Target, PLASTID MOVEMENT IMPAIRED 1 (PMI1) of Arabidopsis thaliana, possibly a single domain: LVRIGMQKLSCLLSVEVVAAQNLPASMNGLRLGVCVRKKETKDGAVQTMPCRVSQGSADFEETLFIKCHVYYSPANGKGSPAKFEARPFLFYLFAVDAKELEFGRHVVDLSELIQESVEKMNYEGARVRQWDMNWGLSGKAKGGELALKLGFQI

Starting binder, a 120-residue nanobody: EVQLVESGGGLVQPGGSLRLSCAASGFTFSSEYWIGWVRRAPGKGEELVARISGSGDSTSYADSVKGRFTISADISKNTAYLQMNSLRVEDTAVYYCARDSGEYWSFDYWGQGTLVTVSS

The predicted pose of the binder on its target:
């Protein structure tokens, strides 16, 4: 695969997995994990250690770090801003011992986080490098939420 | 025969540093296997401290050690390392090196452990 005219940006994606919370009582005792992977390739999946649900919560308190690349076209002097190629990551909660259960899937495109960071620096002079996520869960976990903090380093 | 041998434990004051080593034999670090450090403090269960993919491209840390501990691997020496900085009394534990099998959170081989004591 050749990306003519694009530059390669090496990134370290950080995913702090805080907790799954407000889970229905029927989920107490299940062992849960959170998986993060590149959406396009499915290889290189990274997941947390399993955490058992107690009193409606699984407290992961684990941070995953994933090396990746994002290709971009540099800004030019004619007003075209830098443009980053999509780099989507898939996130999902899963039950170790009940693989048939699905709790929803979430996609975050790292290129959009980078672009937001660049725009905040250019427009407001602010550097934004952390995003707090609180995602509603579905299926058996409906009413619950997954709390994450996303970041990147270059 | 798969073997993991830890070294580098000892007594250190709060705020100090130690570097643990895990020399592996009987298999080669690869994308198939993760190497992890698990610790057990007196009266507590096992806690995953850090993991690194055999390729070195991905790592995982417990939030209690994030920013203070760094896991790394030297493939040419078939050895994983845990650099522990800014040590605290609560880091006192026996630290085990373990191989994460192809099921990714299932450790199939363990070392004997190395004791780390953080005390004034």
């Amino acid at each position: 695969l050749v990306r003519i005219g694009m530059q390669k940006l090496s990134c370290l994606l950080s995913v702090e997995v805080v907790a799954a919370q407000n889970l229905p009582a029927s989920m107490n005792g299940l062992r849960l994990g959170v998986c993060v992977r590149k959406k396009e390739t499915k290889d290189g999946a990274v997941q947390t250690m399993p955490c058992r649900v107690s009193q409606g919560s699984a407290d992961f308190e684990e941070t995953l770090f994933i090396k990746c690349h994002v290709y971009y076209s540099p800004a030019n002097g004619k007003g075209s801003p830098a443009k980053f190629e999509a780099r989507p990551f898939l996130f999902y909660l899963f039950a170790v011992d009940a693989k048939e259960l699905e709790f929803g899937r979430h996609v975050v495109d790292l290129s959009e986080l980078i672009q937001e960071s660049v725009e905040k620096m250019n427009y407001e002079g602010a550097r934004v490098r952390q995003w707090d996520m609180n995602w509603g869960l579905s299926g058996k976990a409906k009413g619950g939420e997954l709390a994450l903090k996303l970041g990147f380093q270059i | 025969e798969v073997q993991l041998v830890e070294s580098g434990g000892g007594l250190v004051q709060p705020g100090g540093s130690l570097r643990l080593s895990c020399a592996a034999s009987g298999f080669t670090f690869s994308s198939e296997y993760w190497i992890g450090w698990v610790r057990r403090a007196p009266g507590k269960g096992e806690e995953l401290v850090a993991r690194i993919s055999g390729s070195g491209d991905s790592t995982s840390y417990a939030d209690s050690v994030k920013g203070r501990f760094t896991i790394s691997a030297d493939i040419s020496k078939n050895t994983a390392y845990l650099q522990m900085n800014s040590l605290r009394v609560e880091d006192t534990a026996v630290y085990y090196c373990a191989r994460d099998s192809g099921e990714y959170w299932s450790f199939d081989y363990w070392g004997q452990g190395t004791l780390v004591t953080v005390s004034s």

The site consists mainly of target strands. Binder D57, T59, Y61 and D63 pair backbone to backbone with target K67, F65, T63 and E61, respectively, and binder R51 forms a salt bridge with target E62. Binder W34, L48, Y104 and W105 cover a second stretch, from target V46 to P50. Numbering is sequential along each chain and follows no antibody scheme.

All structures and effects on binding described here are computed, and none is measured. Each trial applies replacements to the parent, the best design up to that point.

## Trial 1: S58I+W105V

Binder S58, in CDR2, grazes target V46, F65 and I66, while binder W105, in CDR3, rests on target Q47 and P50. Carrying S58I+W105V, the binder is predicted to be severely impaired in binding relative to the parent. It cannot be placed reliably, so no new contacts can be assigned. Loss of the large ring at 105 is a plausible cause, but S58I may also contribute. The parent is retained.

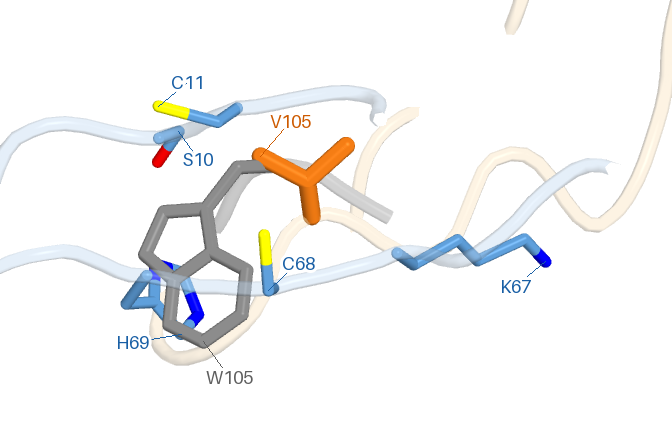
W105V with the parent laid onto the new pose, showing the old side chain in gray, the new one in orange, and target S10, C11, K67, C68 and H69 in blue. The close-ups each come from a single predicted structure, whose polar contacts are dashed; the description keeps to bonds found in a majority of the models.

## Trial 2: G102P+Y104L+W105Y

In the binder's CDR3, G102 has no stable contact, Y104 lies against target Q47, and W105 against target Q47 and P50. If G102P+Y104L+W105Y is made, predicted binding goes up sharply.

Binder Y105 keeps the contact with target Q47 and reaches F94, V96 and K99. Binder P102 brushes target Q47, and L104 has no lasting partner. Binder L48 now meets target E62, and binder R51 and F107 meet target M49. The tyrosine may fit the largely nonpolar patch better while proline stiffens the loop, although the effects are not separated here. This design becomes the parent.

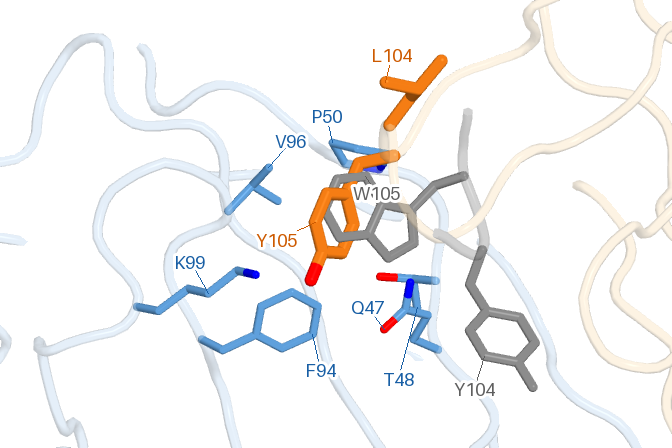
W105Y and Y104L, with target Q47, P50, F94, V96 and K99.

## Trial 3: P102G

Binder P102 touches target Q47 only lightly. Modelled binding after P102G is worse than that of the parent. The glycine makes no stable contact. This single replacement shows that proline contributes, and since its contact is so slight, the benefit probably comes from restricting the loop backbone. P102 is kept.

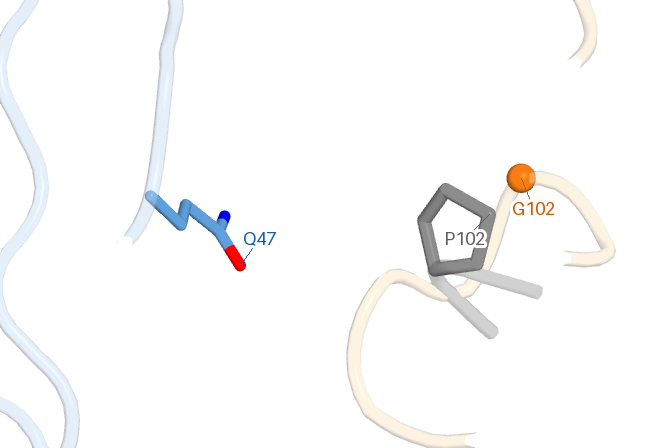
P102G, with target Q47.

## Trial 4: S101Y+P102G

Binder S101 has no persistent contact, and P102 brushes target Q47. Here S101Y+P102G greatly lowers predicted binding. Neither new residue engages the target. Binder Y105 leaves target F94 and K99 for M49, and binder L48 loses target E62, although binder D63 gains a hydrogen bond to that residue's backbone. The loss exceeds that from P102G alone, suggesting that bulk at 101 further displaces a loosened loop. Both replacements are dropped.

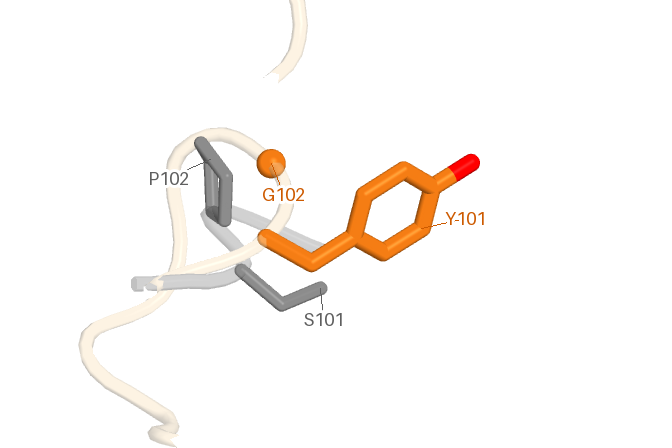
S101Y+P102G with the parent laid onto the new pose, and no target residue near enough to draw.

## Trial 5: W34I+L104W

Binder W34, in CDR1, sits against target V46, whereas binder L104 has no stable contact. When W34I+L104W is introduced, the complex is predicted to be much weaker. No dependable binding geometry emerges. Isoleucine may cover target V46 poorly, or tryptophan at 104 may disturb CDR3, and the two explanations cannot be distinguished. The parent stands.

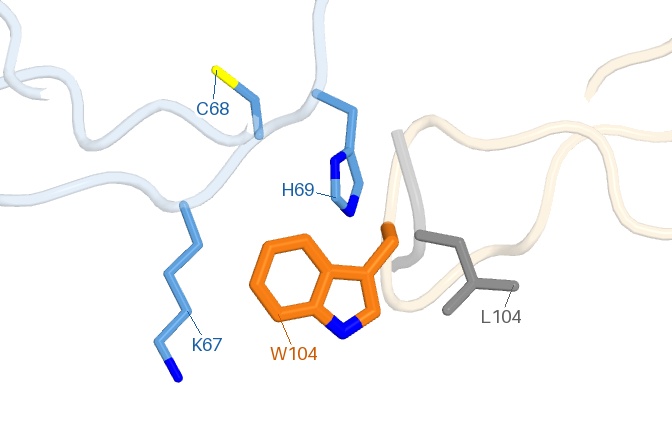
L104W with the parent laid onto the new pose, alongside target K67, C68 and H69.

## Trial 6: D63N+E103Y+L104E

Binder D63, in the framework, pairs with the backbone of target E61, lies against E61 and E62, and hydrogen-bonds to T63. Its negative charge is close to that of target E16. Binder E103 and L104 have no stable contacts. Carrying D63N+E103Y+L104E, the binder is improved in computed binding relative to the parent.

Binder N63 preserves the backbone pairing and hydrogen-bonds to target E16, E61 and T63, while binder Y103 and E104 remain unengaged. The likeliest explanation is that a neutral amide removes repulsion and donates hydrogen bonds to this acidic patch, although D63N is not tested alone. All three replacements are carried forward.

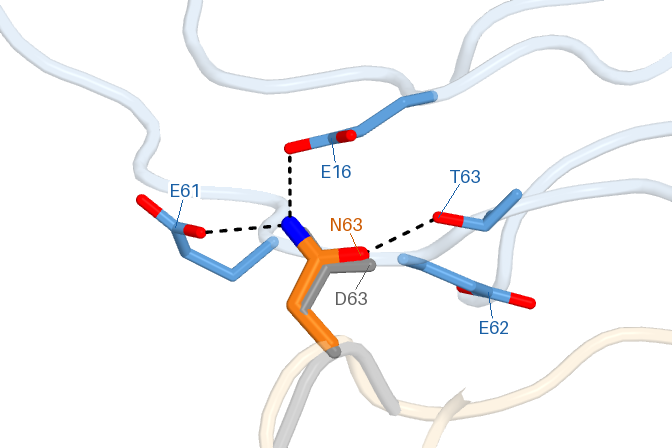
D63N, with target E16, E61, E62 and T63.

## Trial 7: F29I+S58Y+Y103S

Binder S58 contacts target V46, while binder F29 and Y103 have no lasting partners. If F29I+S58Y+Y103S is made, predicted binding stays about level. Binder Y58 spreads over target G44, V46 and I66, and binder S103 grazes target K99. Binder D57, N63 and P102 add contacts, but Y105 loses target P50. The wider coverage either adds little or is offset by the other replacements. The parent is unchanged.

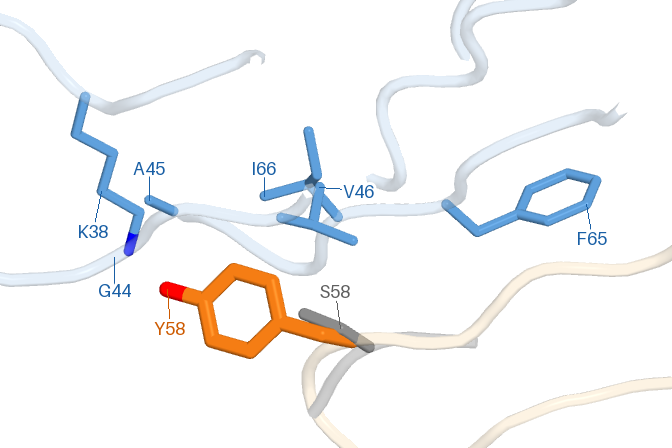
S58Y, with target G44, V46, I66 and their neighbors.

## Trial 8: F29I+E32G+S58Y

Binder F29 and E32, both in CDR1, make no stable contact, and S58 rests on target V46. Modelled binding after F29I+E32G+S58Y is worse than that of the parent. Binder Y58 again covers target G44, V46 and I66, and also hydrogen-bonds to the G44 backbone. These contacts do not explain the decline, which may reflect a change in the shape or flexibility of CDR1. The variant is set aside.

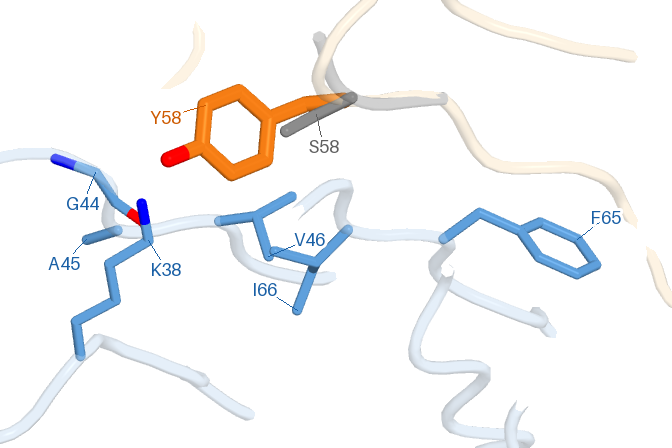
S58Y, with target K38, G44, A45, V46, F65 and I66.

## Trial 9: N63S+Y103E+E104L

Binder N63 hydrogen-bonds to target E16, E61 and T63, while binder Y103 and E104 are unengaged. Here N63S+Y103E+E104L slightly lowers predicted binding. Binder S63 holds on to target E61 but loses E16 and T63, and positions 103 and 104 still lack contacts. Serine also avoids charge repulsion but is probably too short to span the patch, which would fit a small loss. The parent is retained.

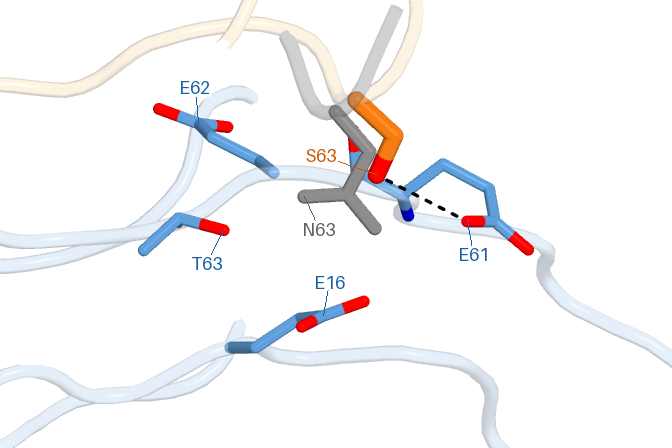
N63S, with target E16, E61, E62 and T63.

## Trial 10: S58Y+K66S+D100Y

Binder S58 contacts target V46, and binder D100 only skims target M49. Binder K66, in the framework, forms a salt bridge with target E16, hydrogen-bonds to T63 and lies along T63 and F65. When S58Y+K66S+D100Y is introduced, the modelled complex is tighter.

Binder Y58 covers target G44, A45, V46 and I66, and binder Y100 settles against target M49, a favorable type of pairing between ring and methionine. Binder S66 keeps only faint contact with target T63 and F65, while binder D57, N63 and P102 gain the contacts seen in trial 7. Because earlier variants with S58Y bring no net gain, the changes at 66 or 100 probably matter, alone or together with it. This design becomes the parent.

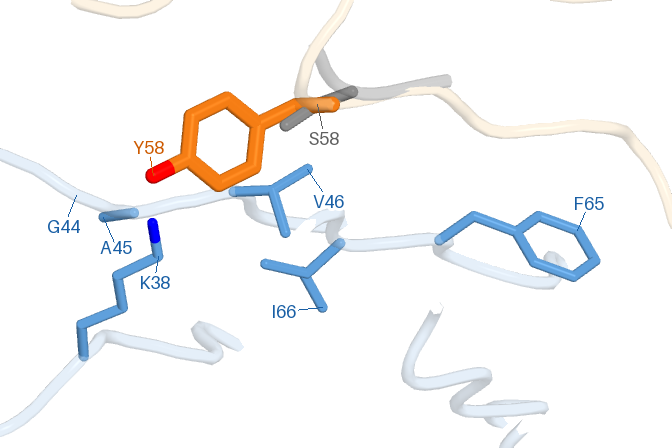
S58Y, with target G44, A45, V46, I66 and their neighbors.

## Trial 11: E32R+S66A

Binder E32 has no stable contact, and S66 grazes target T63 and F65. Carrying E32R+S66A, the binder is essentially unchanged in predicted binding. Binder R32 finds no partner, A66 brushes target T63, and Y58 gains a hydrogen bond to the backbone of target G44. Neither the charge at 32 nor the hydroxyl at 66 appears important. The parent stands.

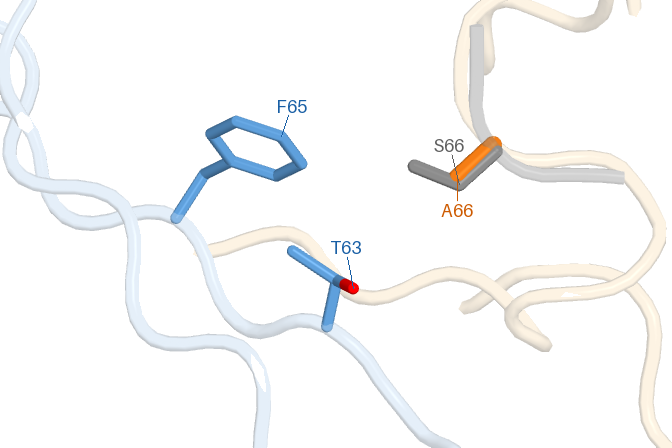
S66A, with target T63 and F65.

## Trial 12: S66K+Y100D+Y105W

Binder S66 lightly touches target T63 and F65, binder Y100 rests on target M49, and binder Y105 spans target Q47, P50, F94, V96 and K99. If S66K+Y100D+Y105W is made, restoring three starting residues, computed binding goes down steeply.

Binder K66 recovers its salt bridge with target E16, but D100 scarcely reaches target M49, and W105 loses target K99. Binder L48, D57 and N63 also lose contacts. The salt bridge evidently does not compensate for what is probably a poorer CDR3 fit. None of the replacements is kept.

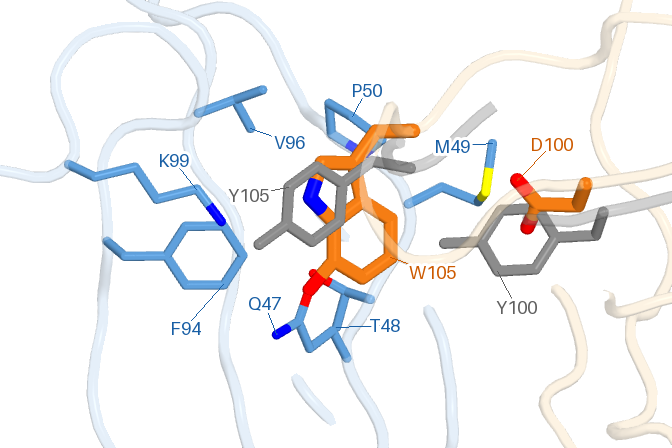
Y105W and Y100D, with target Q47, M49, P50, F94, V96 and K99.

## Trial 13: Y105L+F107M

Binder Y105 contacts target Q47, P50, F94, V96 and K99, and binder F107 lies against target M49. Predicted binding after Y105L+F107M is about on par with that of the parent. Binder L105 retains target P50, F94 and V96, M107 has no stable contact, and P102 loses its backbone hydrogen bond to target Q47. Nonpolar contact at 105 thus seems sufficient, and Y100 may cover the target methionine adequately without F107. The parent is retained.

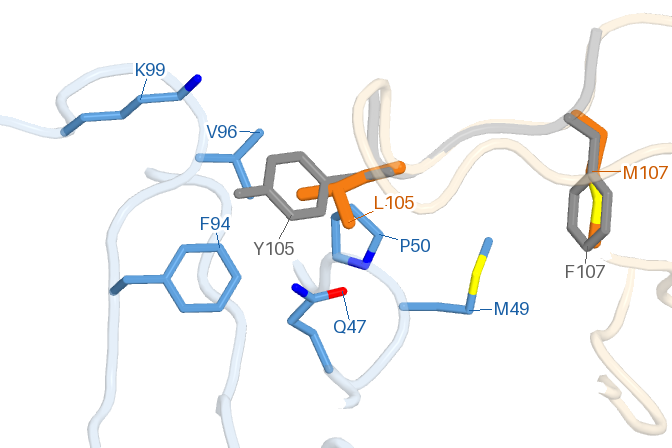
Y105L+F107M, with target Q47, M49, P50, F94, V96 and K99.

## Trial 14: T59I+S66K+Y100D

Binder T59 pairs with the backbone of target F65, binder S66 skims target T63 and F65, and binder Y100 contacts target M49. Here T59I+S66K+Y100D lowers modelled binding.

Binder I59 preserves the pairing and K66 again bridges to target E16, but D100 has no lasting contact. Binder Y58 gains a hydrogen bond to the backbone of target D43, and Y105 gains one to target Q47. As in trial 12, loss of the ring against target M49 is a likely cause, although costs from K66 or I59 cannot be excluded. The parent is kept.

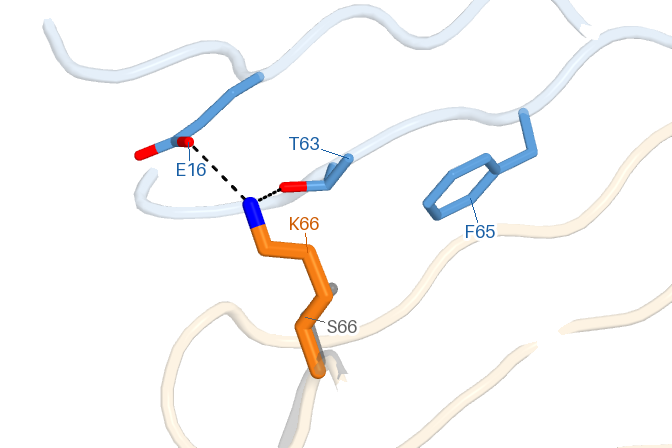
S66K, with target E16, T63 and F65.

## Best design and target preferences

The best design comes from trial 10 and carries S58Y+D63N+K66S+D100Y+G102P+E103Y+Y104E+W105Y relative to the start. It is predicted to bind far better than the starting nanobody, with a confidently modelled interface.

Final sequence: EVQLVESGGGLVQPGGSLRLSCAASGFTFSSEYWIGWVRRAPGKGEELVARISGSGDYTSYANSVSGRFTISADISKNTAYLQMNSLRVEDTAVYYCARYSPYEYSFDYWGQGTLVTVSS

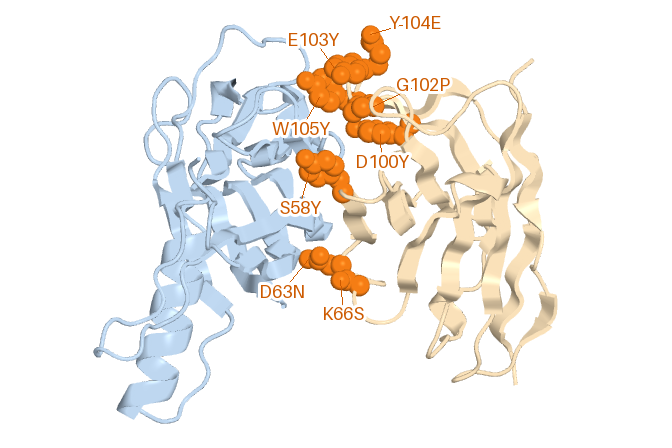
The whole final complex, with the target in pale blue, the binder in pale orange, and side chains that differ from the start as orange spheres.

The predictions favor a binder whose residues 57, 59, 61 and 63 pair with the target strand from E61 to K67, supported by binder R51 and S60 at target E62 and binder W34 at target V46. Position 63 faces acidic residues and appears best served by a neutral hydrogen-bond donor such as asparagine. Tyrosine at 58 widens coverage around target V46, although its own benefit is not established. A small residue suffices at 66, even at the cost of a salt bridge.

In CDR3, the predictions favor proline at 102, the only preference confirmed by a single replacement. They also point to tyrosine at 100 against target M49, and to tyrosine or leucine at 105 against target P50, F94 and V96. They argue against glycine at 102 and, less directly, aspartate at 63 or 100. W34I, L104W, S58I, W105V, S101Y and E32G occur only in combinations with weaker predicted binding, so each warrants caution even though none is tested alone.